# A helical minibinder against a Dyadobacter globin

Our starting design was an 88-residue minibinder that laid its third and fourth helices against a helical face of the target, a globin domain-containing protein from Dyadobacter. All structures and shifts in binding were computed, not measured.

Target: MTDRKILIIKTTWSYAISQPEITGEMFYEALFEIDPSLQAMFPRDMEQQVRKLTDMITYMVSRLQTMSEIQKDIDAMAIRHAGYGVQDAHYETVGKALLQVLEQRLEDQWDDEASQAWNDLYDMWATSMIKAAHQAR

Starting binder: MTSEELDELIEEVREMVEDLNESDNDVPEEAIEEIVELATKVLEQGSKEQKDDMLELLRAFVDILKEGGSEDADEVEEAYGKLVINHV

Modelled complex:
């Protein structure tokens, strides 16, 4: 990824998580609206789940310039989620929910350049995680 | 360690975090080292619920360090992020 896309992602993520509980709640609401069957995979009390999600993304965003140093951690995470029952198609649903929430939270700060940067980033993450999950089979 | 011993470590960290949150003093480095050491034991050996409890306490600890302007806040936050990704 270019330095410009990394800057856009870090800047827009910082705006999106000024209130991380709201962003995380919006994410899970969007996720379950797109695919209600996913709700069975999550606990009834989502408060901890919301914070773990936003903290995980924050960490991955903080390491965009050094992704190779955390790749083993990302691969291990993907393998664990495959064990939880996450399938390839679920990554597509997650990506739709994430981009939808970013657009809603950022409003006029969300433009075509931000959309492209986040789509490129998410495709990279999802492709890497799907590959890791398949290779661990 | 037994599940009871791990619960005791969680409560020890909880008390330390609560005490630090009530104090306006800078967080001493030895407190940081102790919290990380105890947290590591729970995160290596605990049940899913025990690990989740410890992550919540570590999140609160990072918030205290950042709000207090600690020089160590960035380093502890990075360590926290690494723990989160390894235990989600």

Picture the interface in two halves. On binder helix 3, Asp52 and Arg59 formed salt bridges with target Lys52 and Asp55, respectively. At the end of helix 4 and just beyond, binder Val84, Ile85 and Val88 covered a greasier patch including target Met56, Tyr59 and Met77, while the nearby backbone hydrogen-bonded to target Arg80.

Each variant was built on and compared with the current lead, initially this design.

## Variant 1

With p.Arg59Asn + p.Ile85Leu, predicted binding was greatly reduced. Binder Arg59 had paired with target Asp55, and Ile85 had nestled among target Tyr59, Met60, Asp73 and Ile74. The variant could not be placed reliably, and the two changes' effects could not be separated.

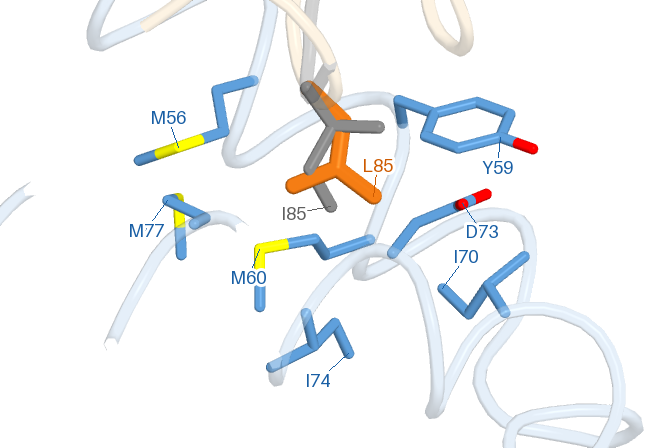
Here is p.Ile85Leu near target Tyr59, Met60 and Ile74, with the old side chain gray, the new orange and target residues blue. Each close-up shows one of several predicted models, with close polar atoms joined by dashes; the description keeps to bonds found in a majority of the models.

## Variant 2

Next, p.Arg59Trp + p.Val84Ile + p.Asn86Tyr was predicted to bind far worse. It added bulk beside target Arg51, Met56 and Arg80, respectively. Crowding was plausible, but there was no dependable arrangement in which to check it.

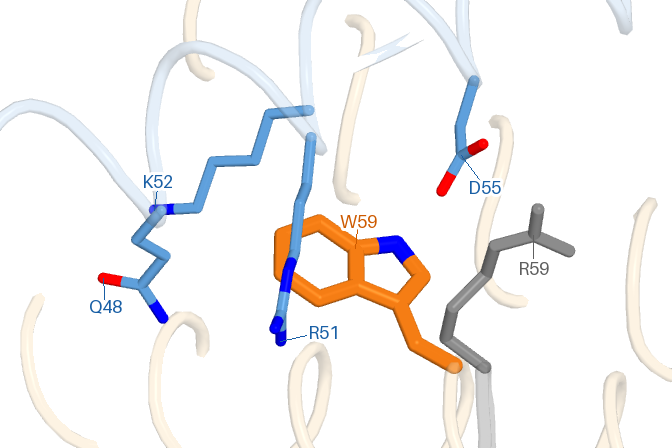
This is p.Arg59Trp beside target Arg51 and Asp55.

## Variant 3

The pair p.Arg59Gln + p.Glu78Tyr made a poorer predicted binder. The glutamine hydrogen-bonded to target Arg51 and Asp55, and the tyrosine lay against target Tyr59 and Arg63. Those contacts replaced salt bridges to target Asp55 and Arg63, perhaps an unfavorable trade overall.

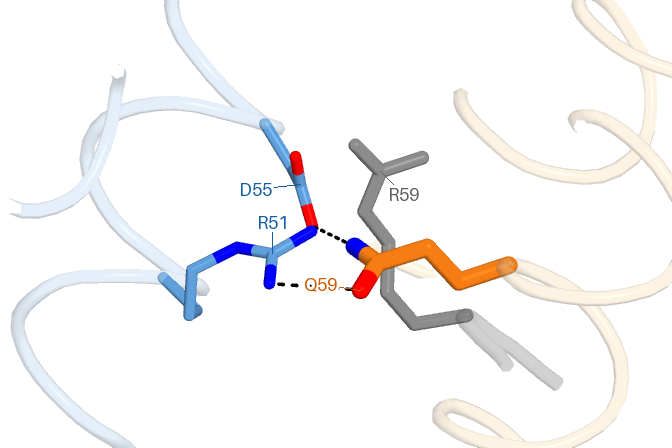
Target Arg51 and Asp55 appear with p.Arg59Gln.

## Variant 4

Carrying p.Leu55Tyr + p.Glu56His + p.Arg59Tyr, the design was expected to be a much weaker binder. Three rings arrived where helix 3 had brushed target Lys52 and bonded to target Gln48 and Asp55. They may have suited this polar surface poorly together, though their contacts remained uncertain.

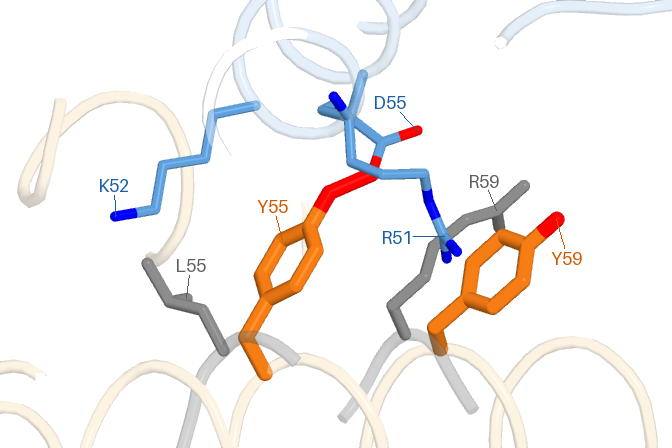
Here are p.Arg59Tyr and p.Leu55Tyr near target Arg51, Lys52 and Asp55.

## Variant 5

Predicted binding fell sharply with p.Asp53Glu + p.Glu56Asp + p.Gly81Ala. Both acids near target Gln48 kept their charge but changed length, and a methyl group appeared where binder Gly81 had grazed target Tyr59. No convincing complex emerged to explain the loss.

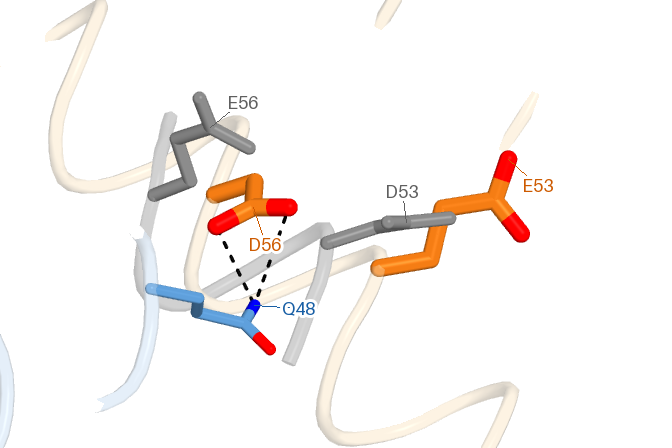
Target Gln48 appears with p.Glu56Asp and p.Asp53Glu.

## Variant 6

Three charge reversals, p.Glu56Arg + p.Arg59Glu + p.Glu78Lys, gave a far poorer predicted binder. Its placement was unresolved, but consider the old salt bridges: an acid would now face target Asp55, and a base target Arg63. Repulsion was a reasonable suspicion.

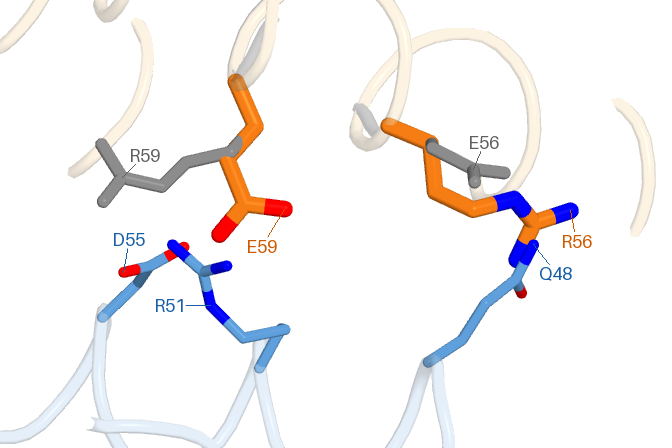
Overlaid on the earlier design's pose, p.Arg59Glu and p.Glu56Arg appear near target Gln48, Arg51 and Asp55.

## Variant 7

On its own, p.Val84Ala greatly reduced predicted binding. The valine had rested against target Asp55 and Met56, whereas the alanine variant found no clear seat. Those two missing methyl groups probably supplied important packing.

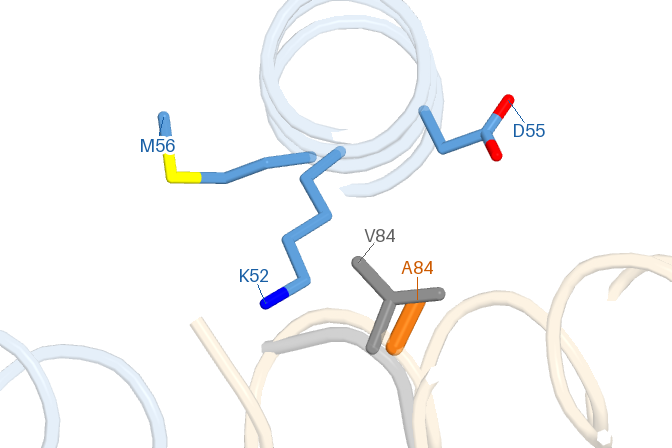
This is p.Val84Ala beside target Lys52, Asp55 and Met56.

## Variant 8

The combination p.Arg59Asp + p.Gly81Val + p.Ile85Phe was predicted to bind much worse. It put an acid near target Asp55 and two larger side chains near target Tyr59. Repulsion or crowding could have contributed, but the modelled complex was too uncertain to say.

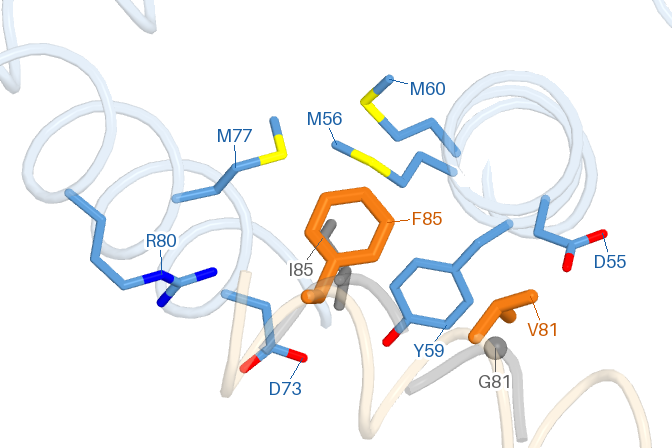
Here are p.Ile85Phe and p.Gly81Val near target Met56, Tyr59 and Met77.

## Variant 9

A much weaker binder was expected from p.Tyr80Ser + p.Val88Asn. The tyrosine had hydrogen-bonded to target Asp55, and the valine had leaned on target Lys52 and Met77. Small polar replacements presumably lacked the reach or hydrophobic surface, although their own contacts could not be established.

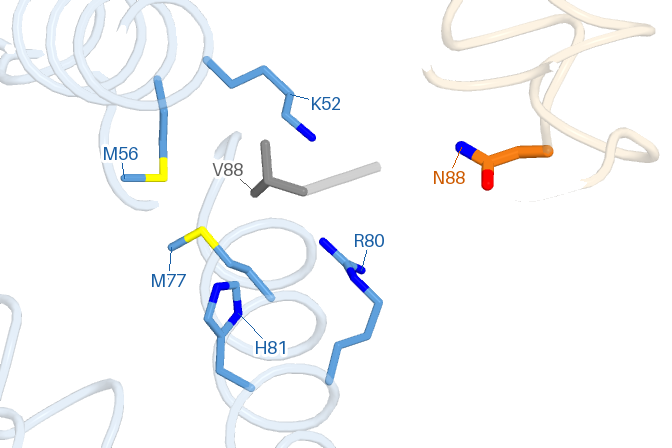
Laid onto the earlier design's pose, p.Val88Asn appears near target Lys52, Met77 and Arg80.

## Variant 10

With p.Leu55Arg + p.Lys82Phe + p.Ile85Tyr, predicted binding dropped steeply. The changes brought positive charge near target Lys52, removed the lysine paired with target Asp73, and enlarged a closely surrounded side chain. Without a trustworthy pose, any of these remained a possible cause.

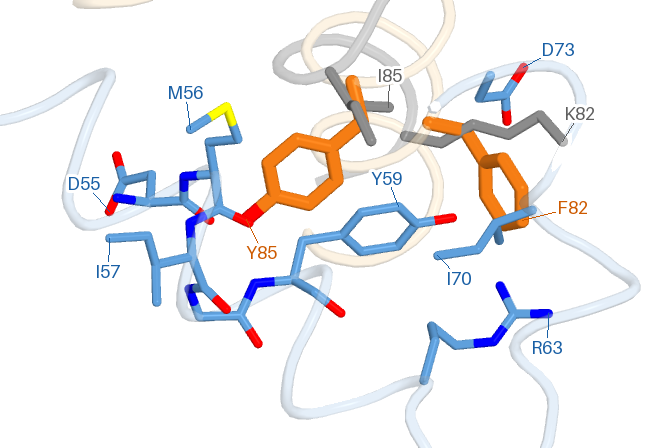
On the earlier design's pose, p.Ile85Tyr and p.Lys82Phe appear near target Tyr59, Arg63 and Asp73.

## Variant 11

Alone, p.Ile85Leu improved predicted binding and became the current lead. Leucine kept target Tyr59, Asp73 and the backbone bond to Arg80, but exchanged target Met60 and Ile74 for Met56 and Met77. Moving the side-chain branch outward apparently suited this patch, even though binder Lys82 lost its salt bridge. Think back to variant 1: its loss now pointed to p.Arg59Asn, at least alongside leucine.

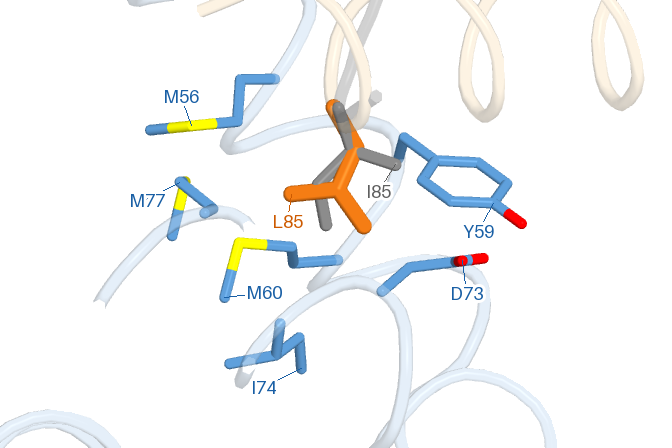
This is p.Ile85Leu among target Met56, Tyr59, Met60 and Met77.

## Variant 12

Then p.Tyr80Phe produced a far poorer predicted binder. The ring still touched target Asp55 but, lacking a hydroxyl, could no longer hydrogen-bond to it. Binder Glu56 also lost its bond to target Gln48, and Val84 its contact with target Lys52. That one hydroxyl seemed to help position the wider interface.

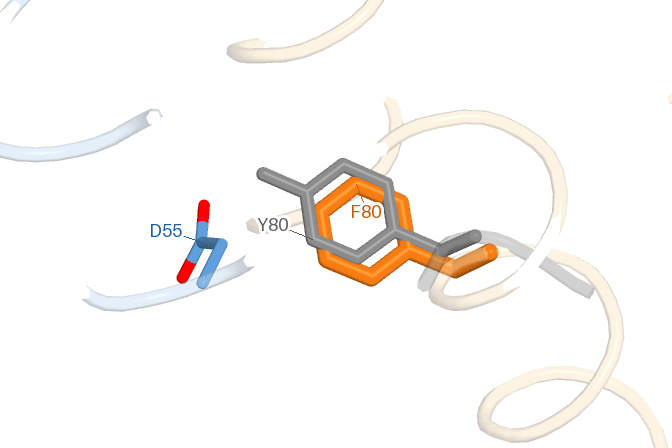
Target Asp55 appears with p.Tyr80Phe.

## Variant 13

The pair p.Asp52Glu + p.Leu55Ile was predicted to bind far worse. Both positions had faced target Lys52, the aspartate through a salt bridge and the leucine only glancingly. These conservative changes left no reliable complex, and so no clear explanation.

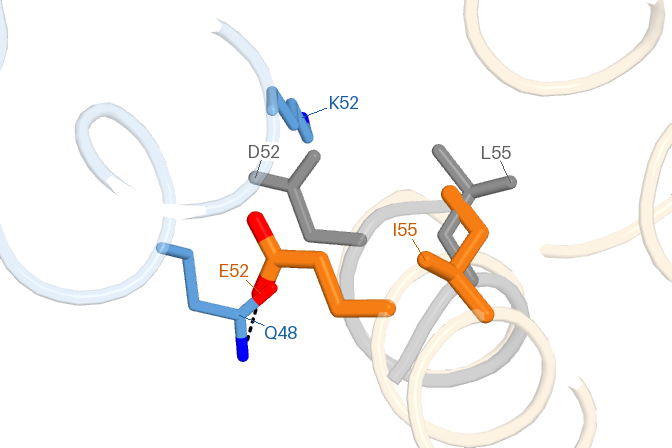
Here are p.Asp52Glu and p.Leu55Ile near target Gln48 and Lys52.

## Variant 14

Taken separately, p.Asp52Glu reduced predicted binding. The salt bridge to target Lys52 survived, and binder Lys48 no longer sat close to that like charge, so the contacts did not explain the decline. The larger loss in variant 13 suggested that p.Leu55Ile had added harm there.

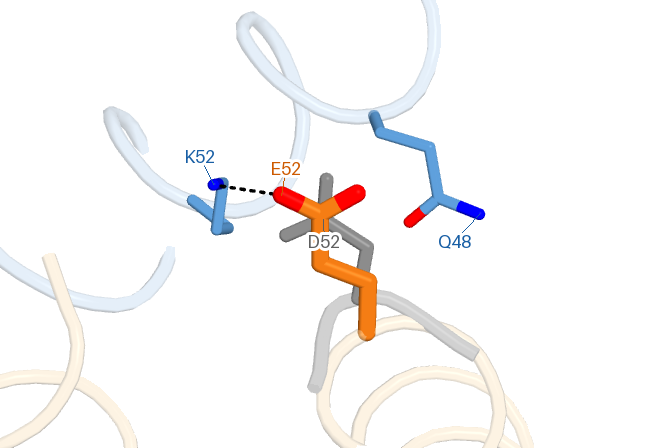
This is p.Asp52Glu beside target Gln48 and Lys52.

## Variant 15

With p.Val84Ile + p.Leu85Ile + p.Val88Leu, the design was expected to be a far weaker binder. Binder Leu88 reached target Met56 and Tyr84 but lost target His81. Binder position 84 lost target Lys52, and Lys82 slipped off target Tyr59. Undoing the favorable leucine at 85 probably contributed, though its share was not isolated.

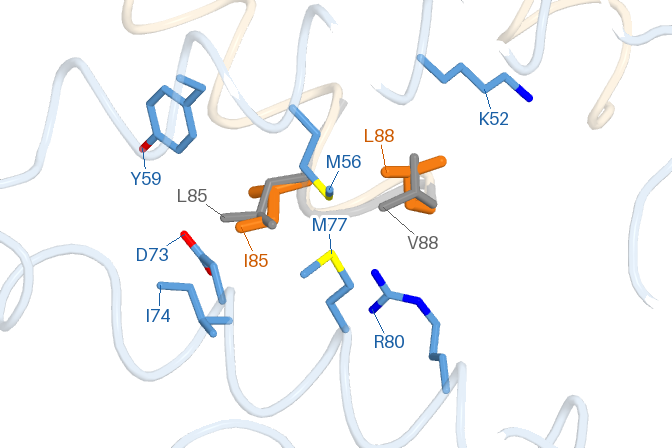
Target Met56, Tyr59 and Met77 appear with p.Leu85Ile and p.Val88Leu.

## Variant 16

The change p.His87Tyr was predicted to bind worse. Histidine had only skimmed target Lys52 and Arg80. Tyrosine settled against that lysine while binder Val84 lost touch with it, so the new contact may have displaced a more useful one.

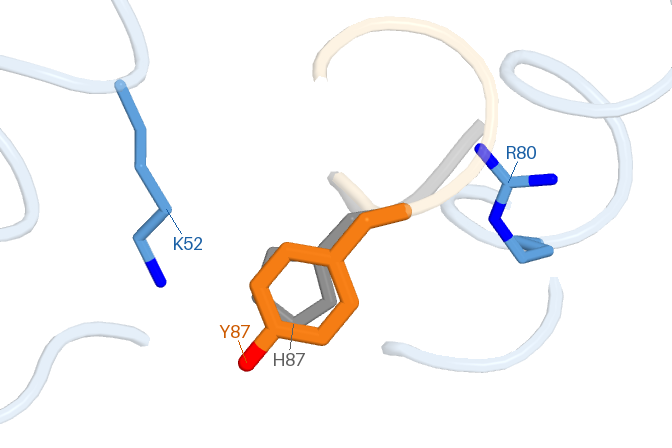
Here is p.His87Tyr near target Lys52 and Arg80.

## Variant 17

Together, p.Ile32Ala + p.Asn86Gln gave a better predicted binder, which became the current lead. Glutamine, one carbon longer, kept asparagine's contacts and added a hydrogen bond to target Asp73. Binder Leu85 gained target Ile70 and Ile74, while Val84 lost target Asp55. The new bond was an attractive explanation, but binder position 32, without lasting target contact, could have acted indirectly.

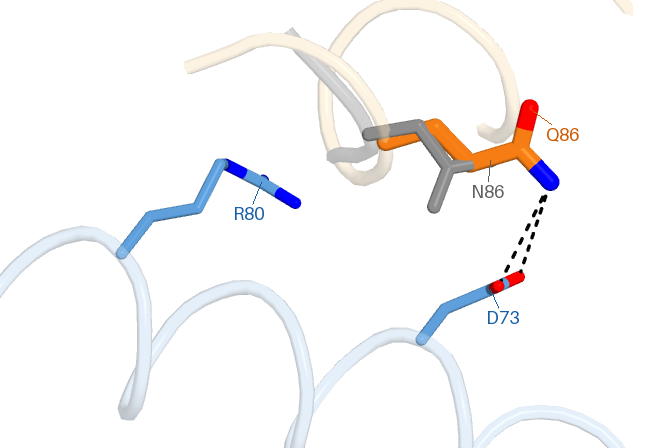
This is p.Asn86Gln beside target Asp73 and Arg80.

## Variant 18

With p.Arg59His + p.Glu78Asp + p.His87Asn, predicted binding improved, and all three changes were carried forward. Binder His59 stayed against target Arg51 and hydrogen-bonded to target Asp55; being mostly neutral, it plausibly eased the repulsion between two arginines. Binder Asp78 preserved the bridge to target Arg63, and Asn87 remained peripheral. Elsewhere, binder Asp52 gained target Gln48, while Leu85 lost both target isoleucines. No single change could claim the gain.

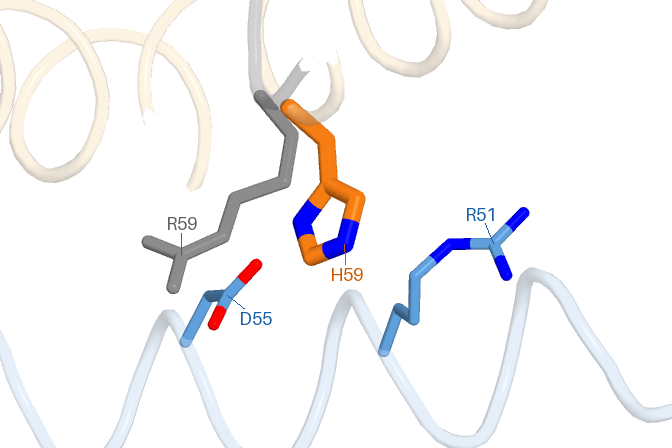
Target Arg51 and Asp55 appear with p.Arg59His.

## Variant 19

The set p.Met54Val + p.Glu56Ala + p.Asp72Leu was expected to be a stronger binder and became the current lead. Alanine gave up glutamate's salt bridge to target Arg51, and binder positions 54 and 72 had no persistent target contact before or after. The contacts did not explain the improvement; an effect on the binder's own fold was possible.

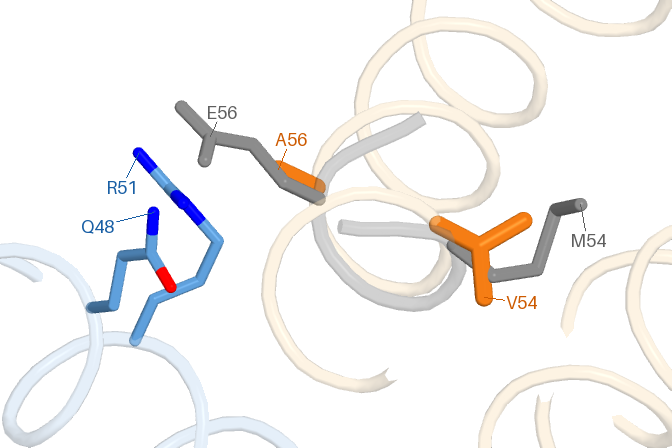
Here are p.Glu56Ala and p.Met54Val with target Gln48 and Arg51.

## What this target wants

Variant 19 was the best overall, predicted to bind far better than the start. It combined the changes from variants 11, 17, 18 and 19.

Final binder: MTSEELDELIEEVREMVEDLNESDNDVPEEAAEEIVELATKVLEQGSKEQKDDVLALLHAFVDILKEGGSELADEVEDAYGKLVLQNV

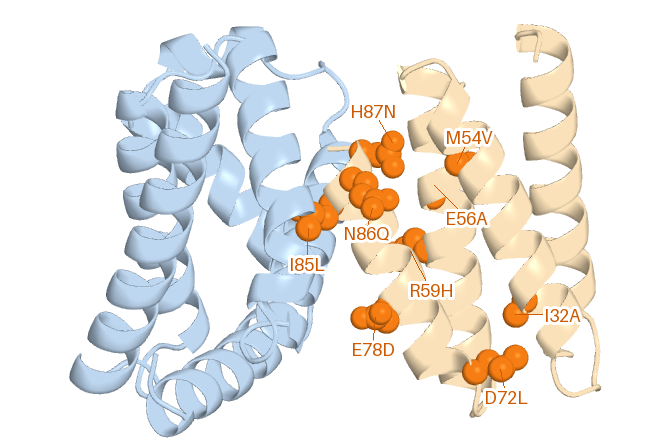
The final complex shows the target in pale blue and the binder in pale orange, with changed side chains as orange spheres.

So what should you take away? The predictions favored precisely shaped aliphatic side chains, binder Val84, Leu85 and Val88, over the patch around target Met56 and Met77, with backbone hydrogen bonds to target Arg80. Around that core, they favored hydrogen-bond donors for the target's acids: binder Tyr80 for Asp55 and, less certainly, binder Gln86 for Asp73.

At the edges, the best design used short acids, binder Asp52 and Asp78, against target Lys52 and Arg63, and binder His59 beside target Arg51, although Asp78 and His59 were only tested together.

The predictions argued against shrinking binder Val84, removing the Tyr80 hydroxyl, lengthening Asp52, placing tyrosine at 87, or introducing several bulky groups or charge reversals at once. They appeared to reward exact fit more than extra contact.